Engineer: The target is bacterial bS20, a protein of the small ribosomal subunit, and the binder is a 76-residue minibinder.

Target sequence: MASHKSAAKKSKQDISRRDRNRSGRSRLRTELKKIRALIAEGSSEAKDKLPAIYSLIDVSAKKGFIHDNAAARLKSRLTQAAN

Starting binder: PPSKFLSMSDEEKDAMLYEMRDKADEIVFSDDEGDDEVYSRVFSALYSIVSRYTGGDPEYSAIIASKVFEYIKEQQ

The two are predicted to dock like this:
Amino acid sequence: MASHKSAAKKSKQDISRRDRNRSGRSRLRTELKKIRALIAEGSSEAKDKLPAIYSLIDVSAKKGFIHDNAAARLKSRLTQAAN
Amino acid sequence: PPSKFLSMSDEEKDAMLYEMRDKADEIVFSDDEGDDEVYSRVFSALYSIVSRYTGGDPEYSAIIASKVFEYIKEQQ
């Protein structure tokens, strides 16, 4: 009984970590899609939203949802795209 | 020996996985491309990385790249 329950507990912890990482990465993808659409439209709103997006990228990297190098490239490329 | 992967240390395996995840994140998050095109680029990049670590072994390279690729897709 205990060994069977112990194996199930470990698998449950792995699933929870995977779901948290998936959720964080999915949110980042969604927000990147939104800001890139605003930039493509030439919307002045894009520049107003950049500080919040930079913060989300930084937090995502700190939490391990995205690697540091990729986060740095994302911020640099967004700045260039927004001009 | 036919595959360098079987003789890899844990440190080398960790380095390979780190490199694969870093490259996958770069591709997945860099542009708003169509899903098929993005994932085709990801798989090609992962296979190229793994091939360096396996010494070009096509069977181990395909198996490892496919496993990591499916993990990355689950993170979306």

What is the site like?

Analyst: It is mostly helical and rich in arginine, with a hydrophobic patch at Leu28, Leu32 and Ile66 and a loop carrying His67. The binder meets it mainly through helix 1. All structures and outcomes here are computed, not measured. Each step is compared with the incumbent, the best design so far.

Engineer: Does D25P with Y39L make the binder less effective?

Analyst: Yes, it is predicted to be less effective. Binder Asp25, in helix 1, forms a salt bridge with target Arg25 and hydrogen-bonds to the His67 backbone, while binder Tyr39, in helix 2, only grazes target Arg29. The variant has no reliable pose. Proline removes the charge and may distort the helix, but neither substitution is isolated.

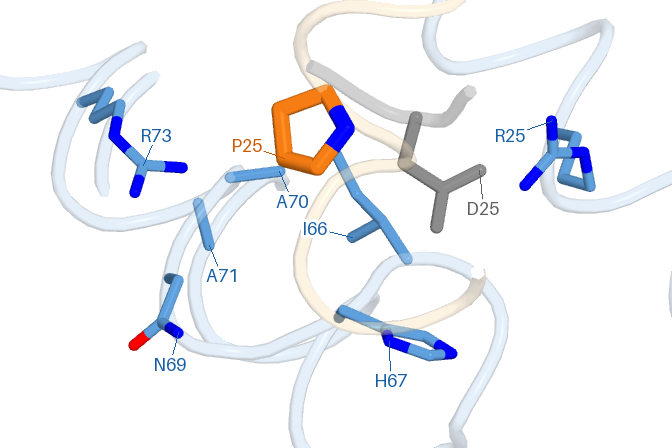
D25P overlaid on the earlier pose near target Arg25, Ile66 and His67, with the old side chain gray, the new one orange and target residues blue. Only one of the repeated predictions is pictured each time, with dashes for its possible hydrogen bonds; the text goes by what most predictions agree on, which may be fewer bonds.

Engineer: How does Q75K compare with the incumbent in predicted affinity?

Analyst: It falls short. Binder Gln75, in helix 3, brushes target Arg18, Asn21, Arg22 and Arg25. The lysine variant cannot be placed confidently, perhaps because those arginines repel it.

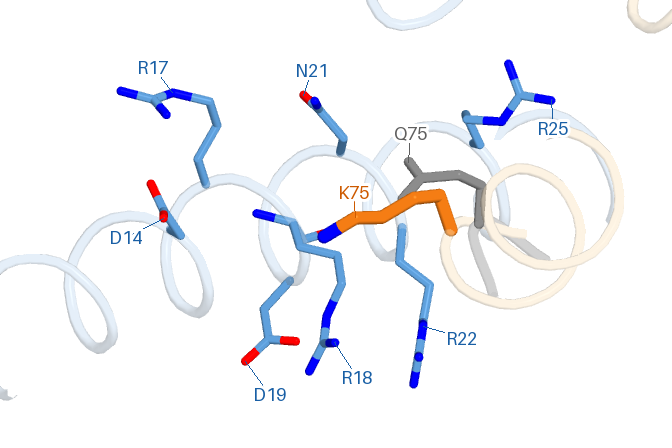
Q75K overlaid on the earlier pose near target Arg18, Asn21, Arg22 and Arg25.

Engineer: Does F29L make it bind better?

Analyst: No, it is predicted to bind worse. Binder Phe29, in helix 1, rests against target Leu28, Leu32, Ile66, Arg25 and Arg29. With leucine the pose is uncertain, and a smaller side chain probably covers this patch less well.

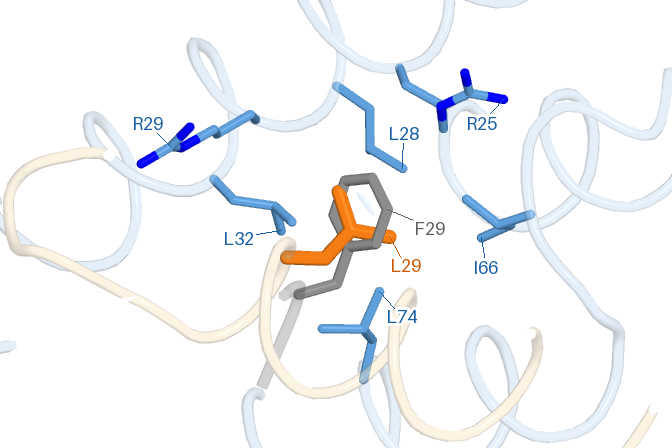
F29L with target Leu28, Leu32 and Ile66.

Engineer: Could D22S with D31V weaken the interaction?

Analyst: Unlikely; the pair is expected to strengthen it and is carried forward. Binder position 22, in helix 1, skims target His67 before and after, as loop position 31 does target Arg36. Elsewhere, binder Asp25 and Gln76 gain hydrogen bonds to target His67 and Arg25 respectively, while binder Asp35 and Glu74 lose their salt bridges. These mixed changes don't clearly explain the gain, and neither substitution can be credited alone.

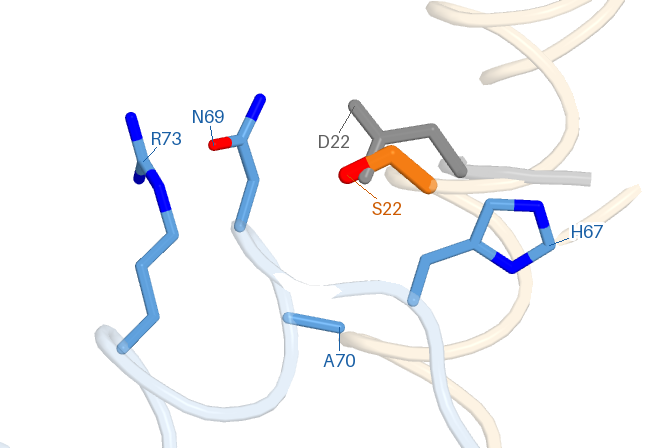
D22S with target His67, Asn69, Ala70 and Arg73.

Engineer: Is R21E with Q76L predicted to strengthen or weaken binding?

Analyst: To weaken it greatly. Binder Arg21, in helix 1, leans on target His67, and the binder's terminal Gln76 hydrogen-bonds to target Arg25 and Arg29. No dependable pose remains. Leucine's side chain cannot make those bonds, though the charge reversal may also contribute.

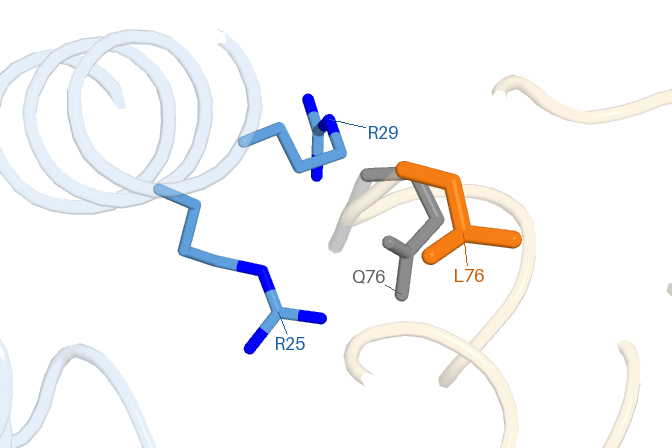
Q76L overlaid on the earlier pose near target Arg25 and Arg29.

Engineer: Does D25Y render the binder less effective?

Analyst: Yes, far less effective in the prediction. Binder Asp25 pairs with target Arg25, touches Ile66 and hydrogen-bonds to His67. Tyrosine leaves the pose unresolved, plausibly because it is uncharged and bulky.

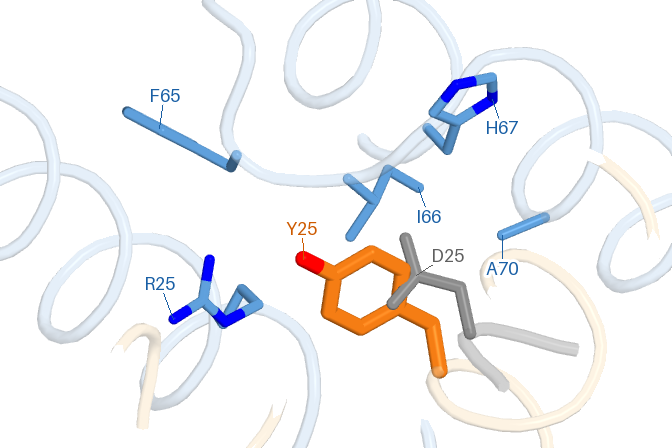
D25Y with target Arg25, Ile66 and His67.

Engineer: How does Y18D compare with the incumbent?

Analyst: It far outperforms it in predicted affinity and takes its place. Binder Tyr18, in helix 1, simply lies against target His67, whereas aspartate keeps that contact and adds a hydrogen bond. A short acceptor seems to suit the histidine. Other shifts may matter too: binder Glu33 gains a salt bridge with target Lys33, while binder Arg21 loses its contact with target His67.

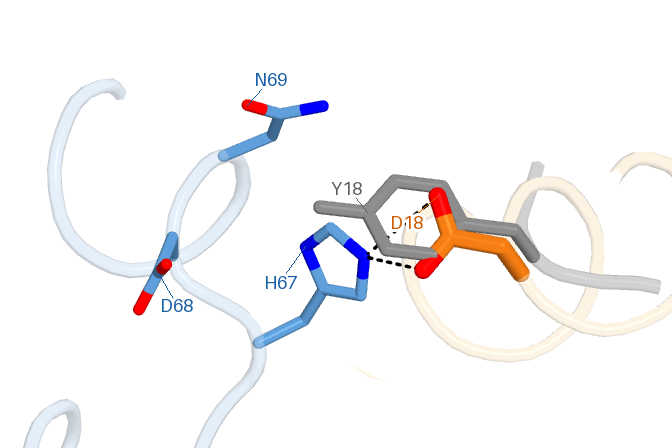
Y18D with target His67, Asp68 and Asn69.

Engineer: Does S30R improve binding?

Analyst: No, modelled binding is worse. Binder Ser30, in helix 1, hardly reaches target Arg36. Arginine instead presses against target Arg77, where like charges probably repel, and binder Glu33 loses its salt bridge.

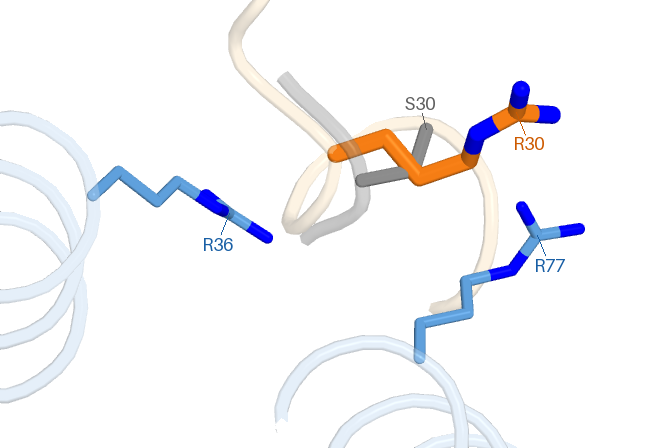
S30R with target Arg36 and Arg77.

Engineer: Could D25N weaken the interaction?

Analyst: Yes, a large loss is predicted, with no trustworthy pose. Asparagine is close to binder Asp25 in size and can still hydrogen-bond, but it cannot form the salt bridge with target Arg25. This points to charge as the requirement, which also fits the proline and tyrosine results.

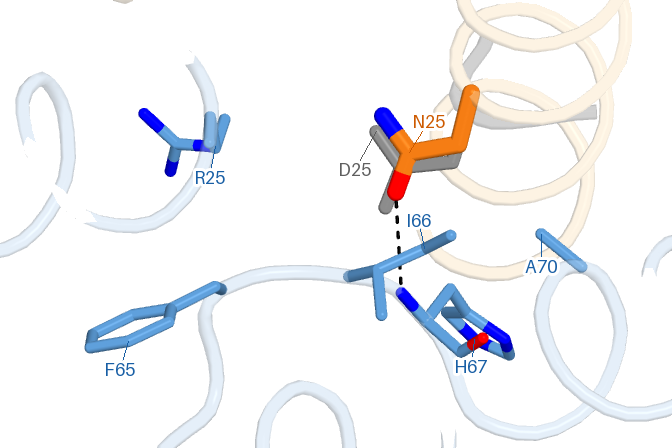
D25N with target Arg25, Ile66 and His67.

Engineer: Is D18T predicted to strengthen or weaken binding?

Analyst: To weaken it sharply. Binder Asp18's hydrogen bond and packing with target His67 give way to no lasting contact, and binder Glu33's salt bridge goes too. Since both threonine and tyrosine trail aspartate, a hydroxyl appears to be a poor stand-in for the carboxylate.

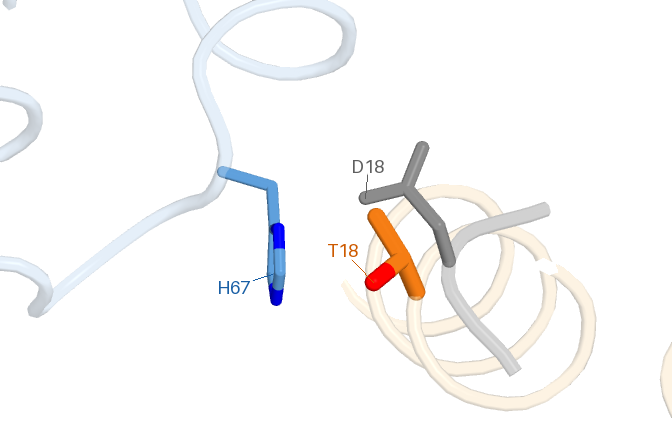
D18T with target His67.

Engineer: Does G34V make the binder less effective?

Analyst: No, it is predicted to be more effective and becomes the incumbent. Binder Gly34, in a loop, has no stable target contact. Valine just brushes target Arg29, and binder Arg21 returns to target His67. Valine may restrict the loop's motion, but its own contact explains little.

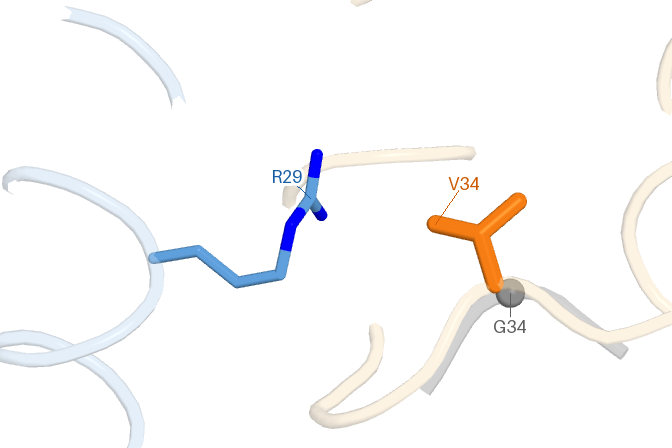
G34V with target Arg29.

Engineer: How does F29L compare when made on this incumbent?

Analyst: Its predicted affinity falls short again. Binder Leu29 keeps the backbone hydrogen bond to target Arg36 and the contact with Ile66, but loses phenylalanine's packing against Arg25, Leu28 and Leu32. That supports the idea that the ring spans a patch too wide for leucine.

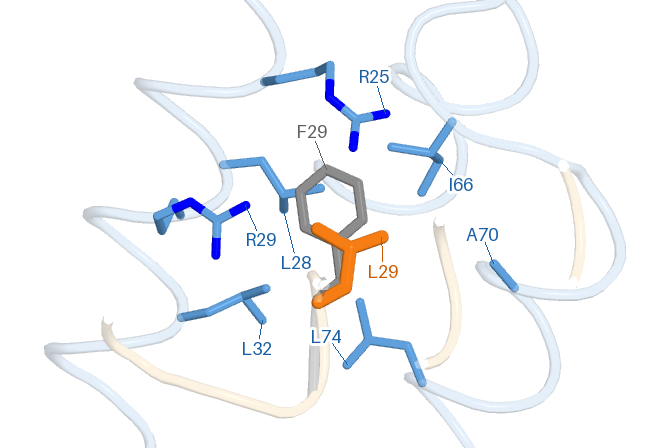
F29L with target Arg25, Leu28, Leu32 and Ile66.

Engineer: Does E33D make it bind better?

Analyst: No, computed binding stays about the same, so the incumbent stands. Either acid at this binder loop position forms a salt bridge with target Lys33, suggesting that the exact length matters little.

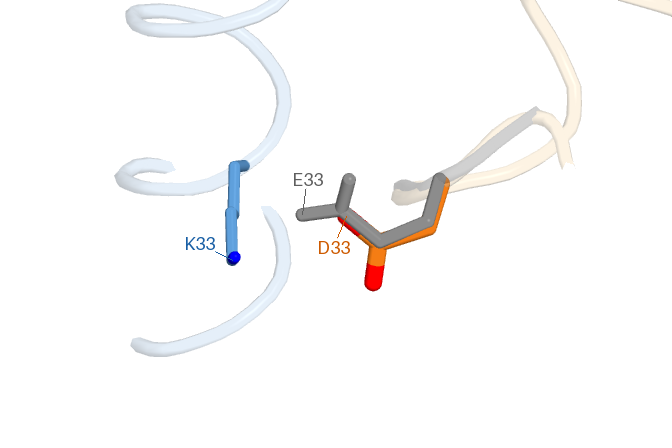
E33D with target Lys33.

Engineer: Could E74Q with Q76F weaken the interaction?

Analyst: Yes, it is expected to weaken it greatly. Binder position 74, in helix 3, keeps its backbone hydrogen bond to target Arg22. Binder Phe76 loses glutamine's hydrogen bonds to target Arg25 and Arg29 and merely grazes Arg22 and Arg25. That is a plausible cause, but removing an acid near so many arginines could also cost something.

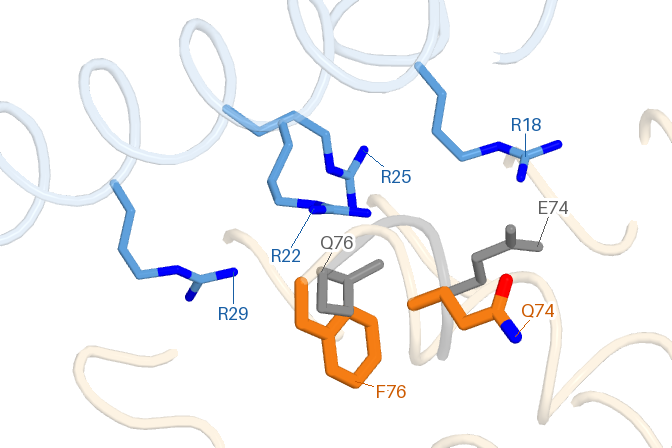
Q76F and E74Q with target Arg18, Arg22, Arg25 and Arg29.

Engineer: Is R21F with Q75N predicted to strengthen or weaken binding?

Analyst: To weaken it. In the incumbent, binder Arg21 hydrogen-bonds to the target's Gly64 backbone and rests on His67, while phenylalanine only skims the histidine. Binder Gln75 hydrogen-bonds to target Asn21 and, through its backbone, to Arg25, but the shorter asparagine lies against target Arg18 instead. Either loss could be responsible.

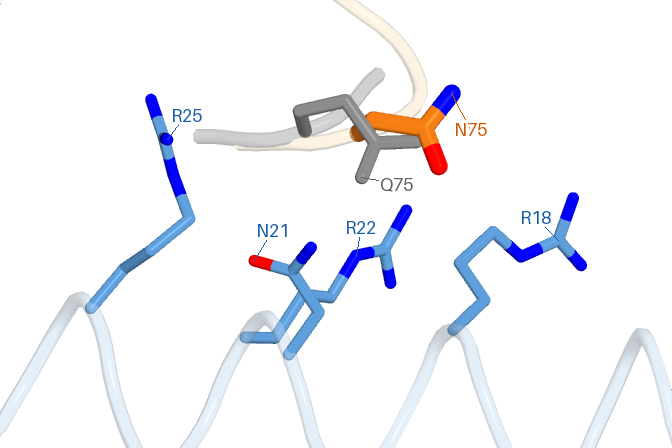
Q75N with target Arg18, Asn21, Arg22 and Arg25.

Engineer: Does S22Y with F29I render the binder less effective?

Analyst: Yes, far less effective by prediction, and the pose is uncertain. Binder Ser22 sits against target His67, where tyrosine may be too large, and branched isoleucine may not cover the hydrophobic patch as binder Phe29 does. The effects cannot be separated.

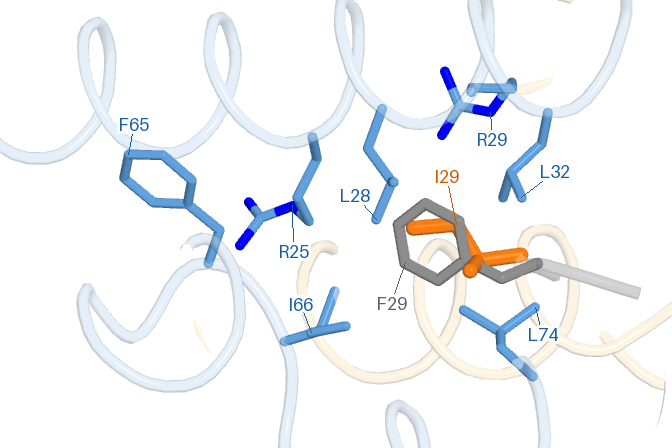
F29I with target Leu28, Leu32 and Ile66.

Engineer: How does F29E compare with the incumbent in predicted affinity?

Analyst: It falls far short, with no reliable placement. Although the target is positively charged, binder Phe29 faces its nonpolar Leu28, Leu32 and Ile66. Glutamate probably sacrifices that packing and is costly to bury.

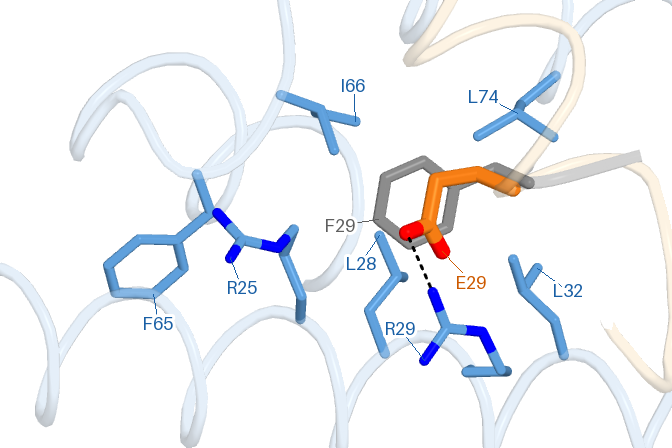
F29E with target Leu28, Leu32 and Ile66.

Engineer: Does V28L improve binding?

Analyst: No, predicted binding is about the same, and valine stays. Both residues hydrogen-bond to target Arg29 through the binder's helix 1 backbone, which may be why the side chain makes little difference.

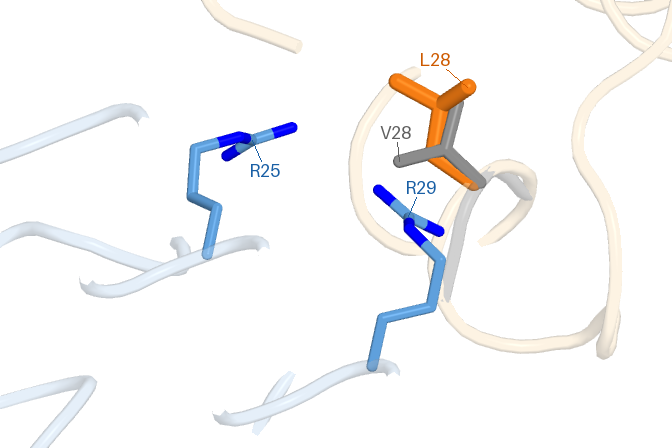
V28L with target Arg25 and Arg29.

Engineer: Which design is best overall?

Analyst: The one carrying Y18D, D22S, D31V and G34V. It has a confidently modelled interface and is predicted to bind far better than the start.

Final binder: PPSKFLSMSDEEKDAMLDEMRSKADEIVFSVDEVDDEVYSRVFSALYSIVSRYTGGDPEYSAIIASKVFEYIKEQQ

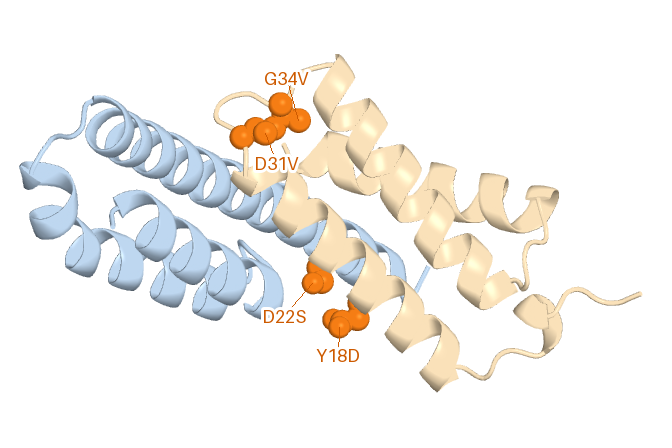
The whole final complex, with the target pale blue, the binder pale orange and side chains that differ from the start as orange spheres.

Engineer: What does this target want from a binder?

Analyst: The predictions favor an interface carried by helix 1 of the binder: Asp18 to hydrogen-bond with target His67, a charged Asp25 to pair with target Arg25, and an aromatic Phe29 across target Leu28, Leu32 and Ile66. Around that core, binder acids at 26, 32 and 33 meet target Arg73, Arg36 and Lys33 respectively, with either acid serving at 33. Valine is preferred to glycine at binder position 34, and 28 accepts valine or leucine.

They also favor binder Arg21, Ser22, Val31, Gln75 and Gln76, though that evidence comes mostly from paired substitutions. They argue against removing the binder's acid at 18 or 25, putting a smaller or charged residue at 29, adding positive charge at 30 or 75 beside the target's arginines, and, less certainly, making the terminal residue hydrophobic.